Engineer: The target is the DUF2795 domain-containing protein from Bacteria, and its binding site poses a mixed chemical problem. Greasy side chains and a tryptophan sit among several aspartates, with two arginines at one edge. A binder has to bury the first group without leaving the charges unanswered. How far can we trust the comparisons?

Analyst: Structures and rankings here are all computed, not measured, so any effect on binding is a forecast that may prove wrong. Each trial is compared with the best design so far, which I call the reference.

Engineer: Here are the two chains, each numbered from its first residue.
Target: MHGGKTTEKTPAGAEVASVLHPAGAPADTVGIQRLLGAIEYPVDRDALVMKALSGGAARGLVDVLRRLPDRWYTSPADVNRAIGDIE
Starting binder: MSPEEIRKKFFELFDDLYEAEMRVMGESGKPLSPETNRQVKIVKDQLLELLEPEDGNYSEKILEEIRKQVKRLKKLLEEELKRNLAEQQ

Modelled complex:
């Protein structure tokens, strides 16, 4: 399902394939990349959680962000690396 | 005010405090002192607890209490910035 004129997320399978985790996080993964791209860095864990809540992120995403190390993050890559480490 | 408006005000207070933290650390070039960081974290945690439940306890009374705490912390942050900049002279 998609809306609007930017349909890059609808091309076959890439959206699902980018989230190959058995723990049901596929929609949350797409939401987090949009969130991380909109943030001004550096950002700390609490601000990540707050910005996710403000944007209406699913509870699973909020819970993942709450488990991140309580430190400052310098880039989307830094956050993604930390998320991968706590799985 | 409506629950949605109160919830929006809580987000604004968090952002306000966060921006003040960022300004102090960015302009002074060092992290917040441990005591200042601890006090700021207490209020940030309170805000997150208020906002995480979808049916959170949103009242104008609680909003005013948090607004007072944010105002106090912003003053502490400004004083820390002034001290830090004076030490760099």
């Amino acid at each position: 399902m998609h809306g609007g004129k930017t349909t890059e997320k609808t091309p076959a399978g890439a959206e699902v394939a980018s989230v190959l985790h058995p723990a049901g996080a596929p929609a949350d993964t797409v939401g987090i990349q949009r969130l991380l791209g909109a943030i001004e860095y550096p950002v700390d864990r609490d601000a990540l959680v707050m910005k996710a809540l403000s944007g209406g992120a699913a509870r699973g995403l909020v819970d993942v962000l709450r488990r991140l190390p309580d430190r400052w993050y310098t880039s989307p890559a830094d956050v993604n690396r930390a998320i991968g480490d706590i799985e | 005010m409506s629950p949605e408006e109160i919830r929006k005000k809580f987000f604004e207070l968090f952002d306000d405090l966060y921006e003040a933290e960022m300004r102090v650390m960015g302009e002074s070039g060092k992290p917040l002192s441990p005591e200042t960081n601890r006090q700021v974290k207490i209020v940030k945690d309170q805000l997150l607890e208020l906002l995480e439940p979808e049916d959170g306890n949103y009242s104008e009374k609680i909003l005013e209490e948090i607004r007072k705490q944010v105002k106090r912390l912003k003053k502490l942050l400004e004083e820390e910035l002034k001290r830090n900049l004076a030490e760099q002279q």

Engineer: The first trial is E21Q + L48V. On the binder's helix 1, Glu21 sits close to the target's Asp44, negative beside negative. On helix 2, Leu48 packs against the target's Asp46, Val49 and Met50. What do the two changes do together?

Analyst: The pair ranks higher and becomes the reference. Gln21 now lies against the target's Trp72, and Val48 keeps Asp46 and Met50 but loses Val49. Elsewhere, the backbone of binder Glu52 gains a hydrogen bond to target Arg59, while binder Asp15 loses a salt bridge to target Lys51, and binder Tyr18 loses its hydrogen bond to the backbone of Pro42 and its packing on Val43. Removing a negative charge near Asp44 probably helps, but the trial can't separate the two changes.

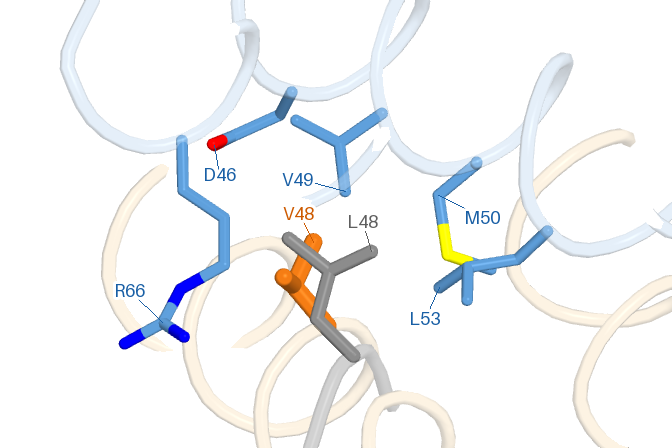
Close-up of L48V, with the old side chain in gray, the new one in orange and target residues Asp46, Val49, Met50, Leu53 and Arg66 in blue. Each close-up shows one of several predicted models, with close polar atoms joined by dashes; the discussion ignores those that don't recur across predictions.

Engineer: Next is Y18N + L51A + K68R. Tyr18, on helix 1, packs on the target's Ala47 and Trp72. Leu51, on helix 2, packs on Met50. Lys68, on helix 3, has no steady contact with the target. Two of these changes shrink a side chain at the interface.

Analyst: Even so, predicted binding is improved, and all three changes are carried forward. Asn18 makes only slight contact with Ala47 and Trp72, Ala51 still reaches Met50, and Arg68 remains without a steady contact. Binder Glu52 now packs on target Leu53, having given up its backbone hydrogen bond to Arg59 and its packing on Arg66. The contacts don't explain the gain, and no single change can claim it.

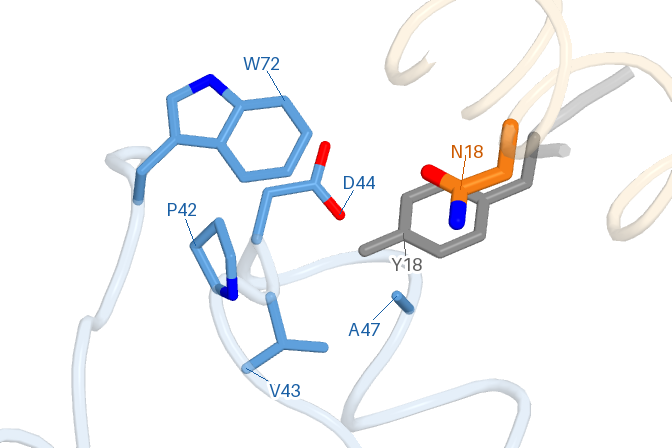
Close-up of Y18N, with target residues Pro42, Val43, Asp44, Ala47 and Trp72.

Engineer: Now M22F + K41Q. Met22, on helix 1, packs on the target's Pro42 and Trp72. Lys41, on helix 2, forms a salt bridge with Asp70. One change adds an aromatic ring, and the other trades a charge for a neutral polar group.

Analyst: This one comes out far behind in the prediction, so the reference stays. Phe22 packs on Pro42, Trp72 and also Val43, while Gln41 hydrogen-bonds to Asp46. Binder Arg7 and Asp15 even pick up polar contacts, though Lys44 loses its packing on Asp46. The likeliest cost is the lost positive charge at 41, among the target's aspartates, but Phe22 could share the blame.

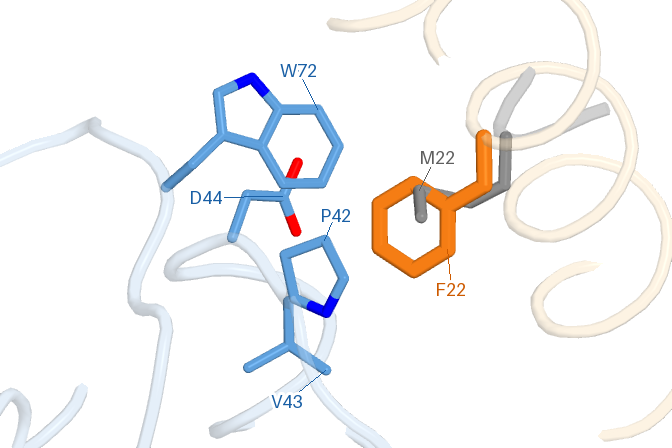
Close-up of M22F, with target residues Pro42, Val43, Asp44 and Trp72.

Engineer: K44S is tried alone. Lys44, on helix 2, has a salt bridge to the target's Asp44 and packs on Asp46. Can a small hydroxyl stand in for it?

Analyst: Not according to the prediction: it ranks far lower and is dropped. Ser44 hydrogen-bonds to Asp46, but the salt bridge to Asp44 is gone, and the binder's modelled placement shifts. With only one change made, the result belongs to this position. A short neutral side chain probably can't replace a long positive one beside these acids.

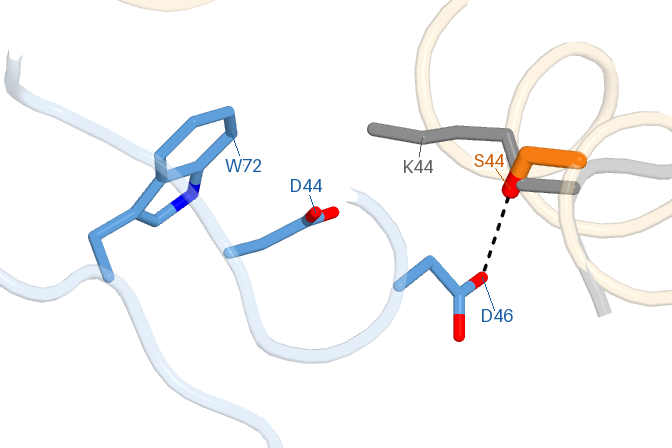
Close-up of K44S, with target residues Asp44, Asp46 and Trp72.

Engineer: The following trial is D16E + M22K. Asp16, on helix 1, has no steady target contact. Met22 still packs on Pro42 and Trp72, so this change puts a charge where a greasy side chain was.

Analyst: Predicted binding is improved, and the pair joins the reference. Lys22 keeps the packing on Pro42 and Trp72 and adds hydrogen bonds to the backbone of the target's Glu40 and Pro42. Glu16 still touches nothing steadily, and binder Lys44 loses its packing on Asp46. The new hydrogen bonds are a plausible reason, since lysine's long chain can pack while its charged end meets polar groups. D16E was never tested apart from it.

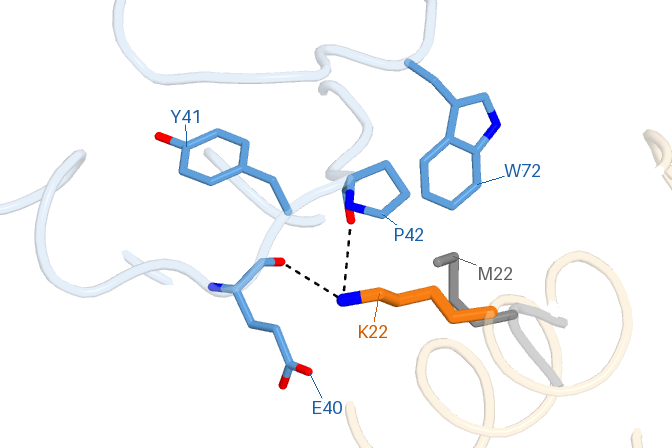
Close-up of M22K, with target residues Glu40, Tyr41, Pro42 and Trp72.

Engineer: F10S + K41R comes next. Phe10, on helix 1, only grazes the target's Met50. Lys41 now bridges both Asp46 and Asp70. Arginine keeps the positive charge, so is that enough?

Analyst: The pair ranks lower, and the reference is unchanged. Arg41 holds and packs on Asp70 but no longer bridges Asp46. Ser10 still grazes Met50, and binder Arg7 gains a hydrogen bond to the backbone of Leu53. Losing one of two acidic partners may matter, though F10S could equally be at fault.

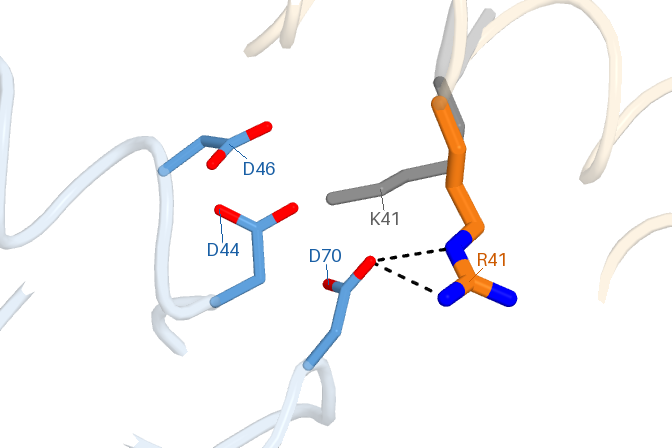
Close-up of K41R, with target residues Asp44, Asp46 and Asp70.

Engineer: Then F10Q + M25L. Phe10 again has its slight contact with Met50, and Met25, also on helix 1, packs on the target's Trp72. Leucine is greasy too, so the second change looks mild.

Analyst: The prediction puts it far behind, and neither change is kept. Gln10 has no steady contact, whereas Leu25 still packs on Trp72. The listed contacts barely change, so they don't account for so large a drop, and the two changes can't be told apart.

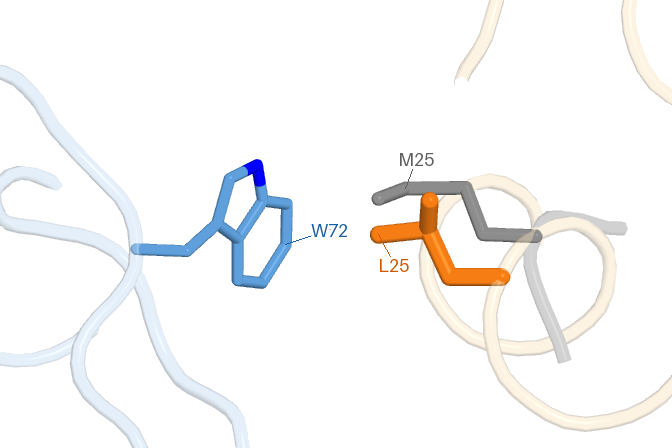
Close-up of M25L, with target residue Trp72.

Engineer: K22E stands alone. Lys22 hydrogen-bonds to the backbone of Glu40 and Pro42 and packs on Pro42 and Trp72. What happens when its charge is reversed?

Analyst: Predicted binding is greatly reduced, so Lys22 stays. Glu22 keeps only the packing on Trp72, losing both hydrogen bonds and the contact with Pro42. A negative side chain is probably a poor fit near the target's Glu40 and Asp44. Here the loss can be pinned on one change.

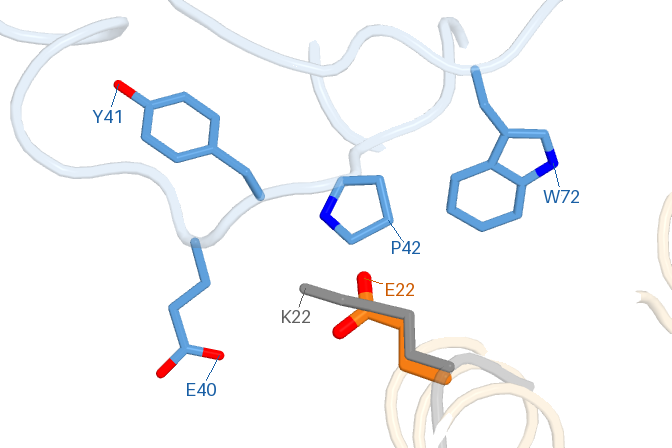
Close-up of K22E, with target residues Glu40, Tyr41, Pro42 and Trp72.

Engineer: Q21Y + E52I offers more greasy surface at two places. Gln21 packs on Trp72. Glu52, in the loop after helix 2, packs on the target's Leu53.

Analyst: It ranks lower and is set aside. Tyr21 still packs on Trp72, Ile52 covers both Leu53 and Arg66, and binder Lys44 regains its packing on Asp46. More contact, then, doesn't bring a better ranking. One possible cost is the loss of a negative charge at 52, near the target's arginines, but Q21Y is an equal suspect.

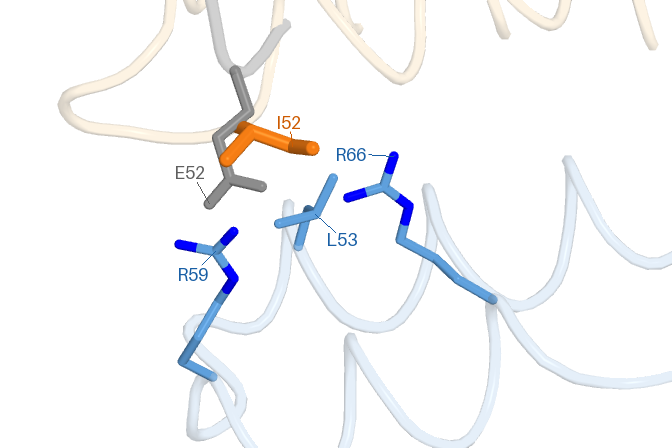
Close-up of E52I, with target residues Leu53, Arg59 and Arg66.

Engineer: Now L47D + E52K. Leu47, on helix 2, touches Met50 only slightly, and Glu52 packs on Leu53. Both changes alter charge.

Analyst: This trial comes out far behind, and the reference holds. Asp47 still has just a slight contact with Met50, while Lys52 sits close to target Arg66, positive beside positive. Lys44 again packs on Asp46, without rescuing the design. The repulsion at 52 is a likely cost, and a charge at 47 beside a greasy methionine may add to it.

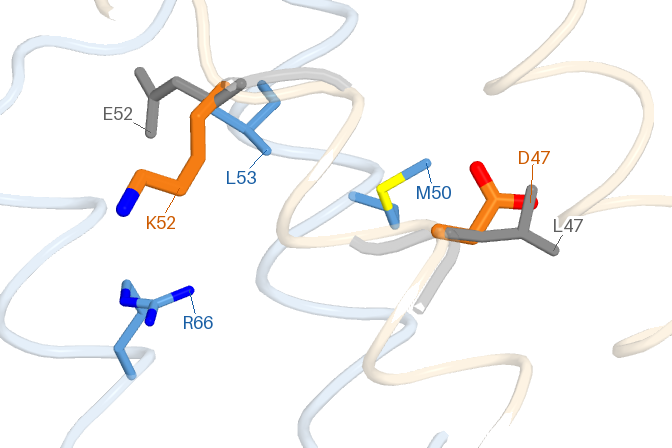
Close-up of E52K and L47D, with target residues Met50, Leu53 and Arg66.

Engineer: R7A + F11L moves to the start of helix 1. Arg7 has a slight contact with Leu53. Phe11 packs on the target's Met50, Leu53 and Ser54.

Analyst: The pair ranks far lower and is not adopted. Ala7 has no steady contact, and Leu11 keeps Met50 and Ser54 but loses Leu53. The smaller, non-aromatic side chain probably covers this greasy patch less well, although R7A may contribute.

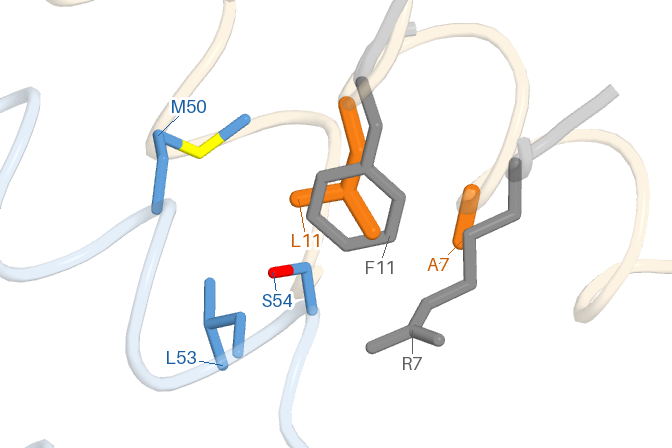
Close-up of F11L and R7A, with target residues Met50, Leu53 and Ser54.

Engineer: If leucine is smaller, what about something larger? The trial is F11W + Q21H, with Phe11 on Met50, Leu53 and Ser54, and Gln21 on Trp72.

Analyst: Predicted binding is again much reduced, and the reference stays. Trp11 also keeps Met50 and Ser54 but not Leu53, while His21 still packs on Trp72. Tryptophan may be too bulky to settle as phenylalanine does, though Q21H clouds the reading.

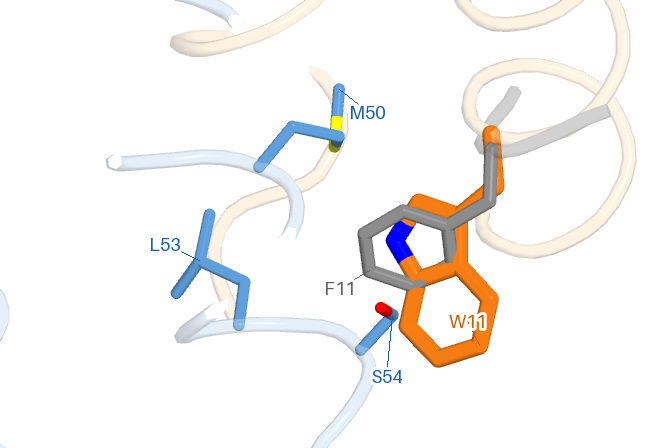
Close-up of F11W, with target residues Met50, Leu53 and Ser54.

Engineer: Q21R + M25Y + A51M makes three side chains larger. Gln21 and Met25 pack on Trp72, and Ala51 packs on Met50.

Analyst: It falls far behind in the prediction, and none of the three is kept. The model doesn't settle on a reliable placement for this binder, so its contacts can't be read. Added bulk may be hard to fit, but nothing here shows which change matters.

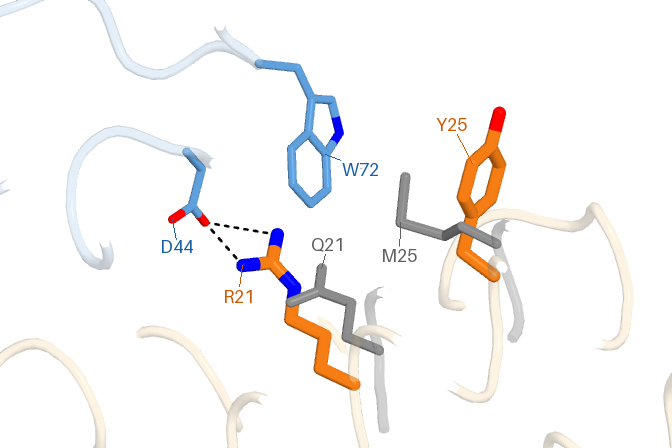
Close-up of Q21R and M25Y, with target residues Asp44 and Trp72.

Engineer: K44Y + V48G sits on helix 2. Lys44 has its salt bridge to Asp44, and Val48 packs on Asp46, Val49 and Met50.

Analyst: The pair ranks far lower and goes no further. Once more the modelled placement is too uncertain to interpret contacts. Tyrosine removes the positive charge at 44 and glycine removes the greasy side chain at 48, so either loss could plausibly hurt.

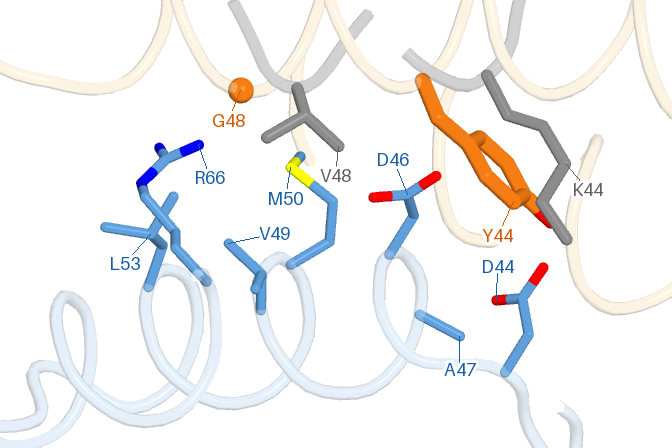
Close-up of V48G and K44Y, with target residues Asp44, Asp46, Ala47, Val49, Met50, Leu53 and Arg66.

Engineer: Next, Q21P + K41N. Gln21 packs on Trp72, and Lys41 bridges Asp46 and Asp70. Proline within a helix is a change of a different kind.

Analyst: Predicted binding drops sharply, leaving the reference in place. Pro21 has no steady contact, Asn41 only grazes Asp44 and Asp46, and binder Lys22 loses its hydrogen bond to the backbone of Glu40. Proline tends to disrupt helices, and asparagine lacks lysine's charge, so both changes are credible culprits.

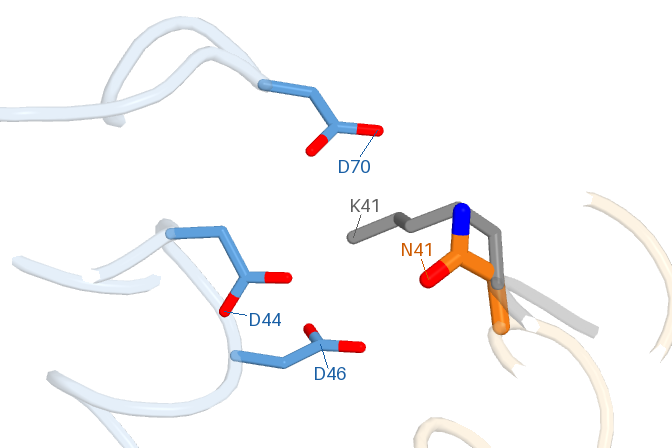
Close-up of K41N, with target residues Asp44, Asp46 and Asp70.

Engineer: R7E + L47I involves two residues at the margin. Arg7 lightly touches Leu53, and Leu47 lightly touches Met50.

Analyst: It ranks lower, so both original residues remain. Glu7 has no steady contact, and Ile47 touches Met50 as lightly as leucine did. Such small differences in contact don't explain the result.

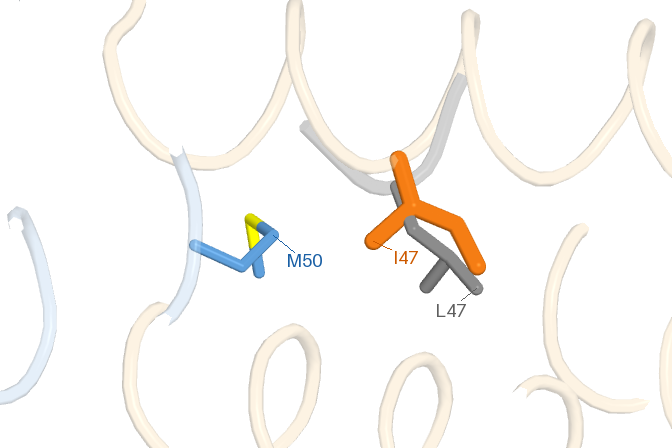
Close-up of L47I, with target residue Met50.

Engineer: M25Y + K41W brings in two aromatic rings. Met25 packs on Trp72, and Lys41 has its salt bridges to Asp46 and Asp70.

Analyst: The design comes out far behind, and the reference is retained. Tyr25 has no steady contact, while Trp41 packs on and hydrogen-bonds to Asp70. Both salt bridges are gone, probably a real cost beside these acids, but the lost packing at 25 may count as well.

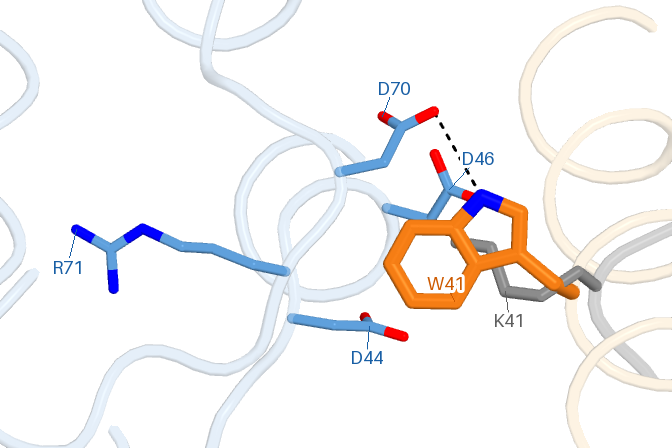
Close-up of K41W, with target residues Asp44, Asp46, Asp70 and Arg71.

Engineer: A51V is a single change. Ala51, on helix 2, packs on Met50, and valine is a little larger.

Analyst: It ranks higher and becomes the reference. Val51 still packs on Met50, so the list of contacts is the same. The modest extra greasy surface against methionine is a reasonable explanation, and the gain belongs to this change alone.

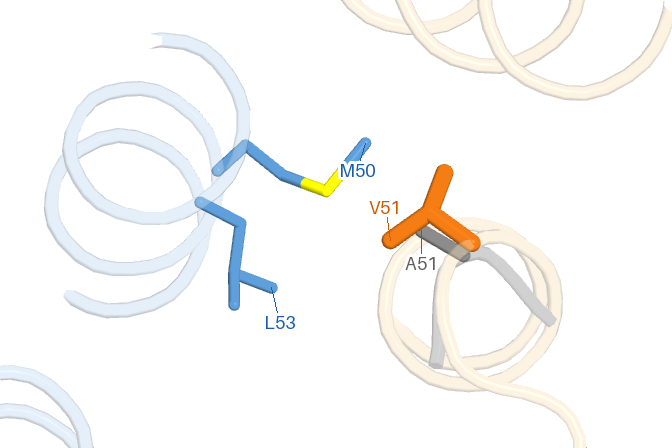
Close-up of A51V, with target residues Met50 and Leu53.

Engineer: Where does that leave the design?

Analyst: The trials end there, so the A51V design is the overall best, and it ranks far higher than the start. It carries D16E, Y18N, E21Q, M22K, L48V, L51V and K68R. In its model, binder Glu49 also bridges target Arg66, and Glu52 bridges Arg59 and Arg66.
Final binder: MSPEEIRKKFFELFDELNEAQKRVMGESGKPLSPETNRQVKIVKDQLVELVEPEDGNYSEKILEEIRRQVKRLKKLLEEELKRNLAEQQ

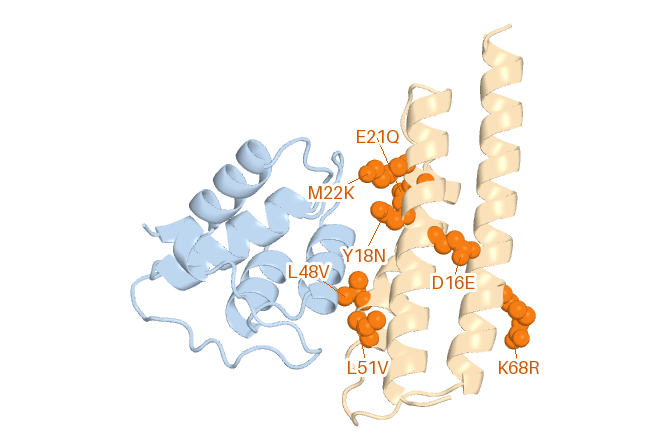
The whole final complex, with the target in pale blue, the binder in pale orange and the side chains that differ from the start as orange spheres.

Engineer: So what does this target want from a binder?

Analyst: The predictions favor a greasy core framed by well-placed charges. On helix 1, Phe11 covers Met50, Leu53 and Ser54; leucine and tryptophan there both belonged to much weaker designs, each with a second change. Phe14, never varied, packs on Asp46, Ala47 and Met50. Met25 covers Trp72, and no design replacing it did well, though never in a solo test.

On helix 2, small branched side chains suit 48 and 51, facing Met50. The evidence is clearest for valine over alanine at 51.

Positive charge is favored toward the acidic side. Lysine at 44 is supported by a solo test against serine, and lysine at 22 by one against glutamate. Lysine at 41 looks best too, but every substitute there came with another change. At 52, glutamate suits the target's arginines, with the same caution.

What to avoid, by these predictions, is negative charge at 22, loss of lysine at 44 and, more tentatively, positive charge at 52 or proline at 21. Nor is added contact a goal in itself, since several designs gained contacts and still ranked lower.